Two helices and their neighboring loops make up this site, and much of their surface is alanine, glycine, leucine and valine. With few polar side chains to pair with, a binder must fit a largely nonpolar surface and find hydrogen bonds along exposed backbone. The target is a nucleotidyltransferase family protein from Actinomycetota, and the binder is a nanobody. All structures and binding outcomes here are computed, not measured.

Target: MSDCRAVRLAALLRAGGARFEVVGGTARHLAGDPRVPRDLDVAVRPDDVEALAVALGGVGAVLDPARARRLRVLRVDTAYGPLDVFVGAA

Starting nanobody: QVQLQESGGGLVQAGGSLRLSCAASGSISSPNLMTWYRQAPGKQREWVATMIDDGLKFYASSVEGRFTLSRDNAKNTVYLQMNSLKPEDTAVYYCNLAQKGKQYWGQGTQVTVSS

The predicted pose of the binder on its target:
Amino acid sequence: MSDCRAVRLAALLRAGGARFEVVGGTARHLAGDPRVPRDLDVAVRPDDVEALAVALGGVGAVLDPARARRLRVLRVDTAYGPLDVFVGAA
Amino acid sequence: QVQLQESGGGLVQAGGSLRLSCAASGSISSPNLMTWYRQAPGKQREWVATMIDDGLKFYASSVEGRFTLSRDNAKNTVYLQMNSLKPEDTAVYYCNLAQKGKQYWGQGTQVTVSS
């Protein structure tokens, strides 16, 4: 619906079954900030990282769930922009 | 359960076109992703294109502008129109459906592009 690639990427990830909260610049944009974010920032629970990894396959991106949990903050490059993943405490 | 069957592959000269079909049977739910992957001999499986169940289409940069997704909901079929084919498009093409936390795969259809 939006031409913003971060918003489009979020829509794909949700359709693929990922559960996450949009945060950072994309969240501010959705709340009315006119600046268009170049990346998508998401907060995800440790138990939901596998579903995110599966959904990322829908844009050809790879996320290793164990690595994501260990690092807690990582960037995944995708054809539709970078995804910054923040893995919270259980 | 869901079963996927790819069809439409074949041998074509460079510059030619093919249309692949992915026919789905069984319980199809929303939301879902229908994704095409391809795998050439000796290479890892590569993402090609994805369609969300009633909306957005996403393409790998290597195929954007040449490949087009479409859907016939009455037939539960997603199509991949492949134009301006190149020898590097040679691969087995696989259809994938992701819904309700599960994935389903077809058996693949061979596309061979001769120079």
């Amino acid at each position: 619906m939006s031409d913003c690639r971060a918003v489009r990427l979020a829509a794909l990830l949700r359709a693929g079954g990922a559960r996450f909260e949009v945060v950072g610049g994309t969240a501010r944009h959705l709340a009315g900030d006119p600046r268009v974010p170049r990346d998508l920032d998401v907060a995800v629970r440790p138990d939901d990282v596998e579903a995110l990894a599966v959904a990322l396959g829908g844009v050809g991106a790879v996320l290793d769930p164990a690595r994501a949990r260990r690092l807690r903050v990582l960037r995944v490059d995708t054809a539709y922009g970078p995804l910054d993943v923040f893995v919270g405490a259980a | 359960q869901v079963q996927l069957q790819e069809s439409g592959g074949g041998l074509v000269q460079a510059g030619g076109s093919l249309r692949l079909s992915c026919a789905a049977s069984g319980s199809i739910s929303s939301p879902n992703l229908m994704t095409w992957y391809r795998q050439a001999p000796g290479k890892q499986r590569e993402w090609v294109a994805t369609m969300i169940d009633d909306g957005l289409k996403f393409y790998a940069s290597s195929v954007e502008g040449r490949f087009t997704l479409s859907r016939d909901n009455a037939k539960n079929t997603v199509y991949l129109q492949m134009n301006s084919l190149k020898p590097e498009d040679t691969a087995v093409y696989y259809c994938n459906l992701a819904q309700k936390g599960k994935q389903y795969w077809g058996q693949g259809t061979q596309v061979t592009v001769s120079s």

Residues are numbered sequentially along each chain, not by an antibody scheme. Each step mutates the nanobody and is compared with the parent, the best design up to that point.

The first step is Pro31→Ile in CDR1, where proline rests against the target's Ala15. The variant is predicted to bind far worse, and no reliable complex emerges. The loop may need proline's rigidity or take poorly to a β-branched residue here. The parent stays.

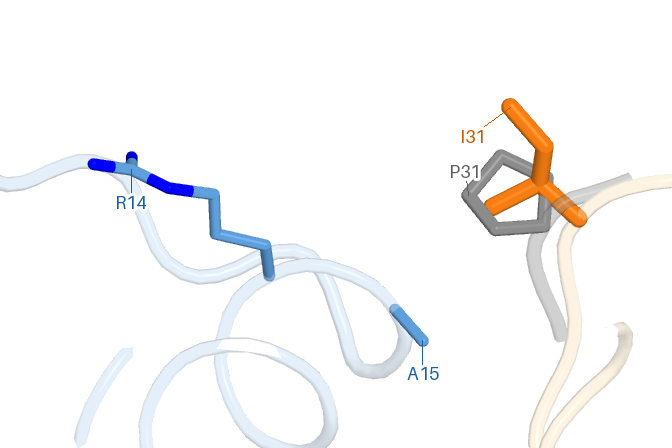
Pro31→Ile near target Arg14 and Ala15, with the old side chain gray, the new one orange and target residues blue. Here and below, any dashes link polar atoms that lie close in one sampled model; a bond that most other predictions lack is treated as absent in the text.

Ile52→Arg + Leu56→Arg + Tyr59→Phe alters CDR2. Ile52 lies against target Ala11, Leu12 and Ala15, Leu56 meets target Arg8, and the backbone of Tyr59 hydrogen-bonds to target Tyr80. The combination is expected to reduce affinity sharply and is dropped. Its binding mode is uncertain. Added positive charge near Arg8 and a nonpolar patch could be responsible, but no mutation can be singled out.

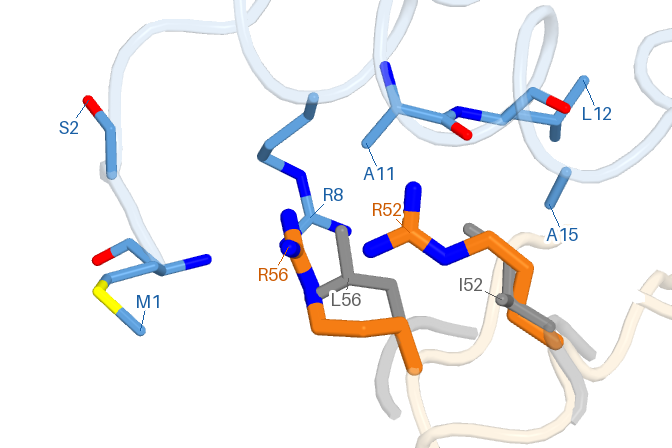
Ile52→Arg + Leu56→Arg with target Arg8, Ala11, Leu12 and Ala15.

Leu33→Tyr replaces a CDR1 side chain that sits on target Leu12, Ala15 and Gly16. This is predicted to weaken binding greatly, so leucine stays. The model cannot place the variant with confidence, perhaps because a rigid ring is too bulky so near the helix.

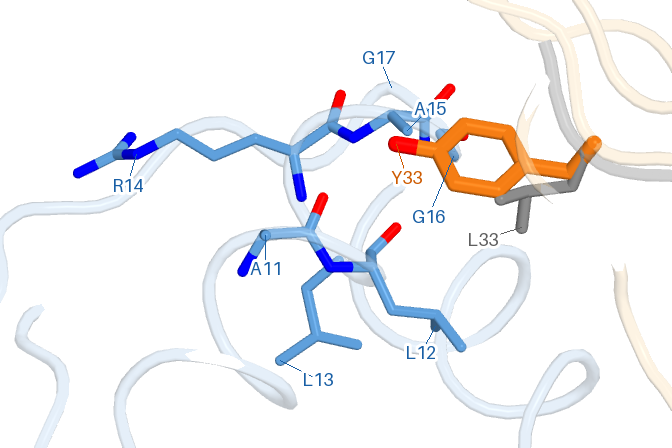
Leu33→Tyr with target Leu12, Ala15 and Gly16.

Asp53→Asn changes a CDR2 residue with no consistent target contact. The variant is predicted to bind better and becomes the parent. Asn53 only grazes target Ala15, but the nanobody's Asn32 gains a backbone-to-backbone hydrogen bond with that alanine, and Leu33 now reaches target Ala55. Removing a charge beside a nonpolar surface may let the neighboring CDR1 settle closer.

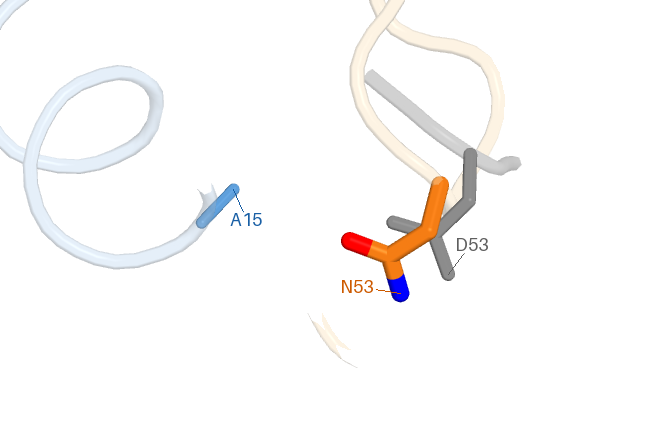
Asp53→Asn beside target Ala15.

In CDR3, Gln103→Met swaps a residue that leans on target Val54. The result is expected to be a much weaker binder and is discarded. No dependable pose is found, and the contacts do not explain why, since methionine would seem a reasonable partner for valine.

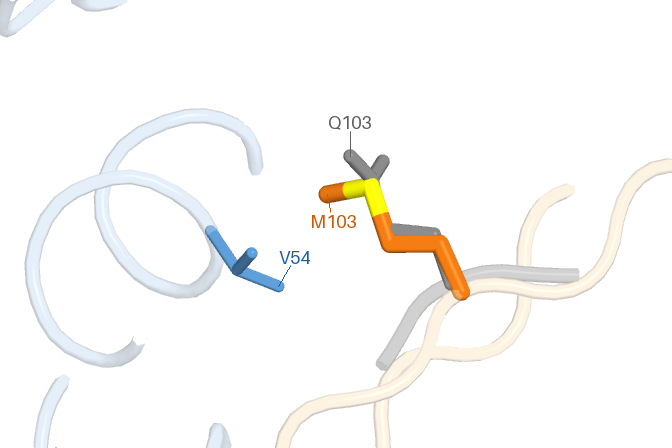
Gln103→Met beside target Val54.

Leu56→Glu places an acid where leucine touches target Met1 and Arg8. Affinity is expected to fall steeply, and leucine is retained. The complex is too uncertain to show new contacts. Any salt bridge with Arg8 may fail to repay the loss of nonpolar contact and the cost of desolvating a carboxylate.

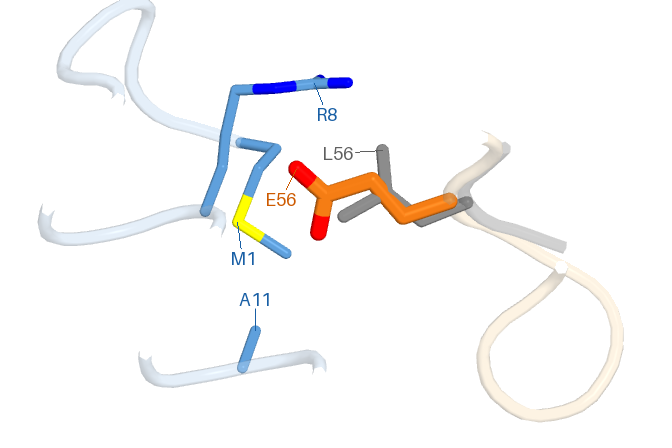
Leu56→Glu with target Met1, Arg8 and Ala11.

Ala98→Val enlarges a CDR3 residue that only brushes target Ala15, Gly16 and Val54. It is predicted to strengthen binding, and the variant takes over as parent. Val98 packs against Gly16 and Val54, so its two extra methyl groups probably fill space that alanine leaves open.

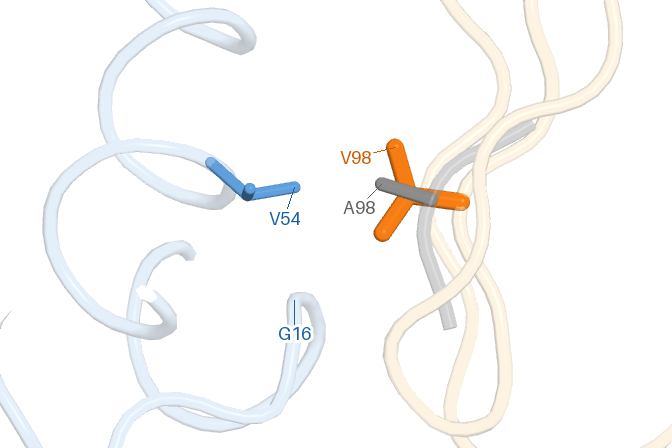
Ala98→Val with target Gly16 and Val54.

Tyr59→Val changes the residue whose backbone bonds to target Tyr80. The prediction is much worse binding, so the mutation is not kept. No convincing complex forms. A backbone bond needs no particular side chain, so the effect may be indirect, through the local shape of the strand.

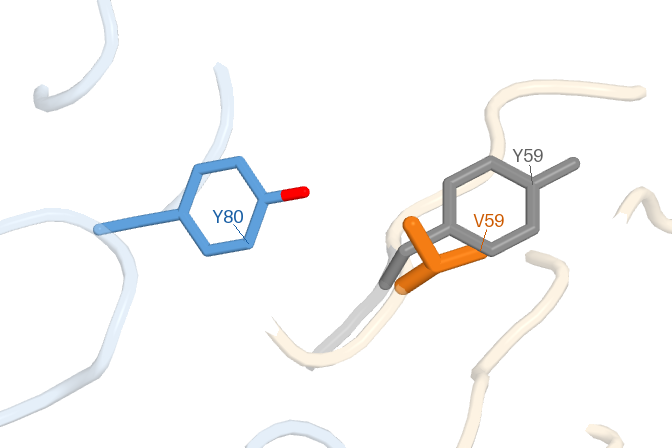
Tyr59→Val beside target Tyr80.

Ile52→Tyr puts a ring where isoleucine meets target Ala11, Leu12 and Ala15. This variant is expected to be a far weaker binder, and the parent stands. Its placement is unresolved, but the helix face probably leaves too little room for tyrosine.

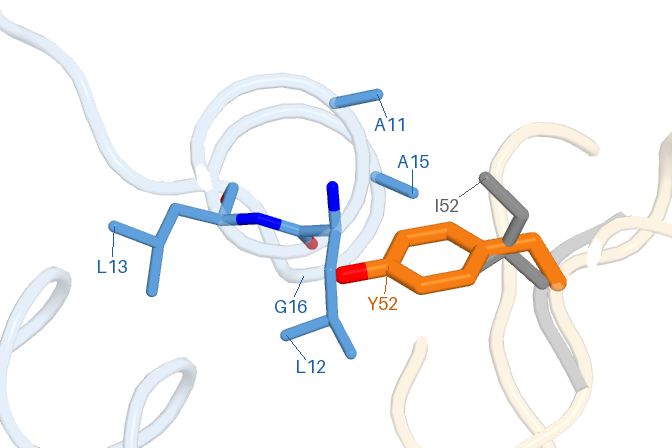
Ile52→Tyr with target Ala11, Leu12 and Ala15.

Tyr59→Trp returns to the backbone partner of target Tyr80. Predicted binding is essentially unchanged, and tyrosine stays. Trp59 makes the same hydrogen bond and adds no contact, which suggests the larger ring is tolerated but has nothing to grip.

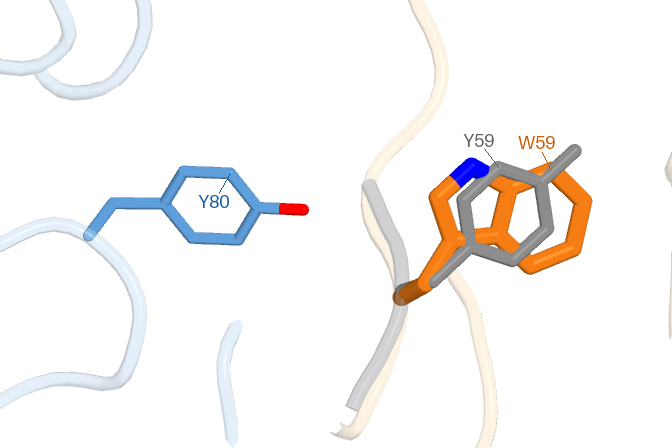
Tyr59→Trp beside target Tyr80.

The next step is Thr35→Val + Phe58→Leu + Tyr59→Gln. Thr35, in CDR1, lightly touches target Gly58, while the nanobody's Phe58 covers target Arg8, Leu12 and Tyr80, and Tyr59 bonds to Tyr80. The set is predicted to weaken binding severely and is rejected. Val35 does pack against Gly58, but Leu58 keeps only Leu12 and Tyr80, Gln59 makes no lasting contact, and the nanobody's Lys57 loses its backbone hydrogen bond to Arg8. This stretch of CDR2 seems to loosen, though the responsible mutation is not isolated.

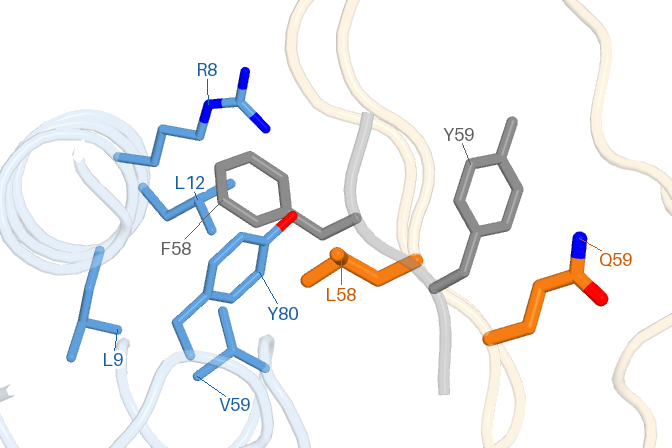
Phe58→Leu + Tyr59→Gln with target Arg8, Leu12 and Tyr80.

Pro31→Leu + Ile52→Val + Tyr59→Arg changes the proline on target Ala15, the isoleucine on Ala11, Leu12 and Ala15, and the tyrosine bonded to Tyr80. Affinity is expected to stay about level, so the parent is unchanged. Leu31 just skims Ala15, Val52 holds only Leu12, and Arg59 preserves the backbone bond. Elsewhere the nanobody's Leu56 and Phe58 gain packing on target Arg8 and Val59 respectively, and its Gly101 forms a backbone bond with target Gly16. Its Trp47 loses target Ala79 and its Thr50 loses Leu12, so gains and losses plausibly cancel.

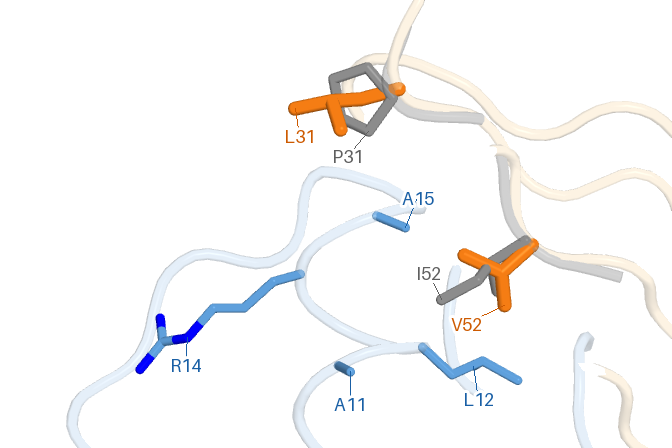
Ile52→Val + Pro31→Leu with target Ala11, Leu12 and Ala15.

Leu33→Ile + Ile52→Val + Phe58→Trp alters the residues around target Leu12. Leu33 also touches target Ala15, Gly16 and Ala55, Ile52 touches Ala11 and Ala15, and Phe58 touches Arg8 and Tyr80. The variant is predicted to bind much worse and is set aside. It has no trustworthy pose. Reshaping so much of one cluster may spoil its fit, but the blame cannot be divided.

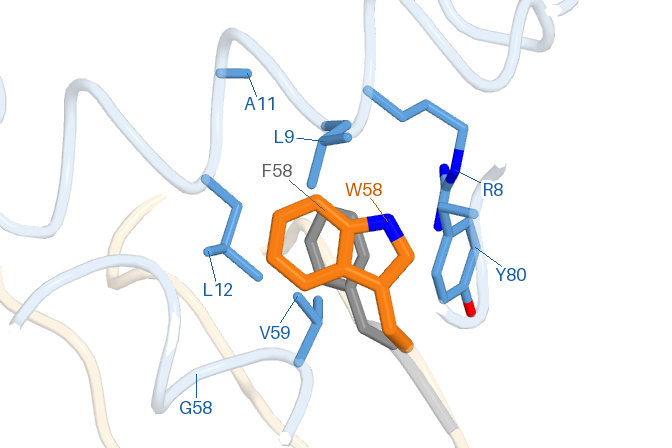
Phe58→Trp with target Arg8, Leu12 and Tyr80.

Leu33→Val shortens the side chain spanning target Leu12, Ala15, Gly16 and Ala55. A large drop in affinity is expected, and the parent is kept. The model settles on no clear complex. Valine, short and branched near the backbone, probably cannot bridge the two helices.

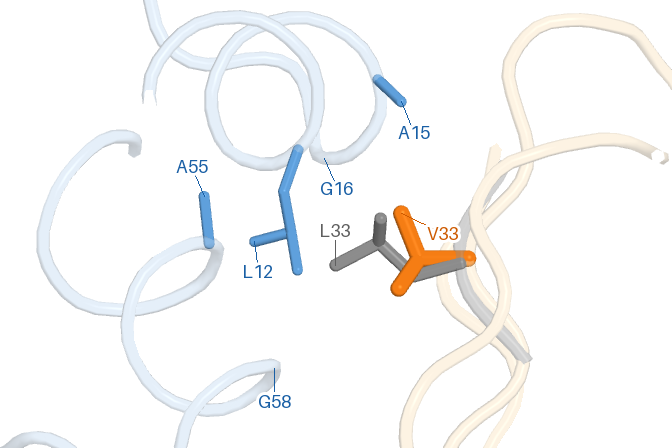
Leu33→Val with target Leu12, Ala15, Gly16 and Ala55.

Leu33→Arg brings a long, charged side chain to those same target residues. It is predicted to weaken binding drastically and is not carried forward. The pose is again uncertain, likely because a guanidinium group would be buried without an acidic partner.

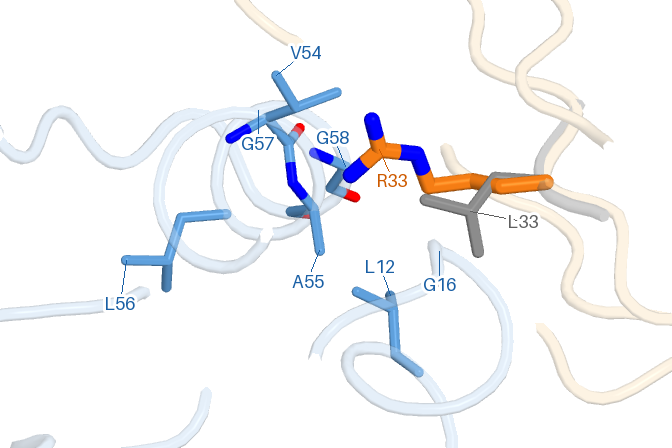
Leu33→Arg with target Leu12, Gly16, Val54 and Ala55.

In Asn32→Tyr + Leu33→Met + Lys57→Thr, the parent's Asn32 grazes target Ala15, Leu33 spans Leu12, Ala15, Gly16 and Ala55, and the backbone of Lys57 bonds to target Arg8. Together the mutations are expected to enhance affinity, and all are kept. Tyr32 still only grazes Ala15, and Thr57 retains the backbone bond. Met33 holds Leu12, Gly16 and Ala55 and trades Ala15 for target Gly58. Flexible methionine may fit better between the helices, and removing lysine may ease repulsion from Arg8, but neither is tested alone.

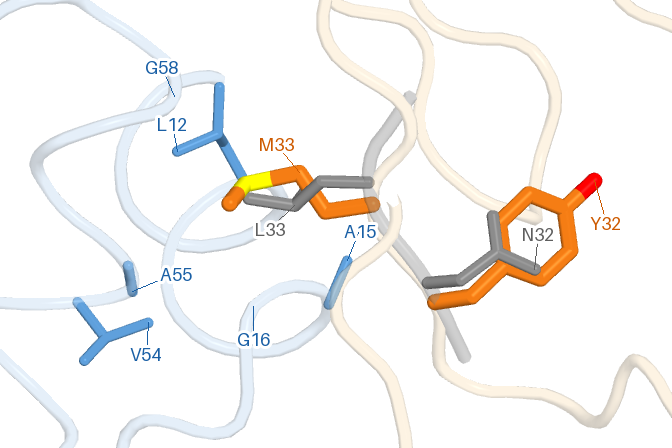
Leu33→Met + Asn32→Tyr with target Leu12, Ala15, Gly16, Ala55 and Gly58.

This design is the best overall, carrying Asn32→Tyr + Leu33→Met + Asp53→Asn + Lys57→Thr + Ala98→Val. It is predicted to bind far better than the starting nanobody, and its interface is modelled with confidence.

Final nanobody: QVQLQESGGGLVQAGGSLRLSCAASGSISSPYMMTWYRQAPGKQREWVATMINDGLTFYASSVEGRFTLSRDNAKNTVYLQMNSLKPEDTAVYYCNLVQKGKQYWGQGTQVTVSS

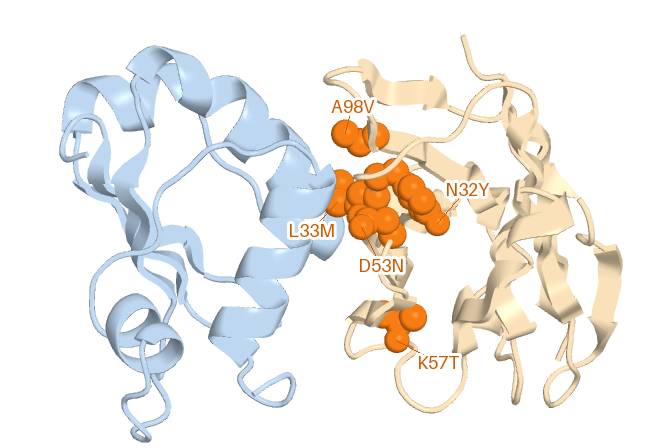
The final complex, with the target pale blue, the nanobody pale orange and side chains that differ from the start as orange spheres.

The predictions favor closely fitted nonpolar side chains around the target's Leu12: methionine or leucine at nanobody position 33, isoleucine at 52 and phenylalanine at 58. They also favor valine at 98 against target Gly16 and Val54, neutral asparagine at 53, and keeping Pro31 and Gln103.

The modelled hydrogen bonds all involve backbone on one side or the other. The nanobody's Tyr37, Trp47 and Thr50, never varied here, bond to the backbone of target Gly57 or Gly58. The backbones of nanobody positions 57 and 59 bond to target Arg8 and Tyr80, with threonine or lysine serving at 57 and tyrosine or tryptophan at 59. Arginine also appears tolerated at 59, though it is seen only in combination.

The predictions disfavor tyrosine at nanobody positions 33 and 52, valine or arginine at 33, glutamate at 56, isoleucine at 31, valine at 59 and methionine at 103. On this surface, a side chain's shape appears to matter as much as its being nonpolar.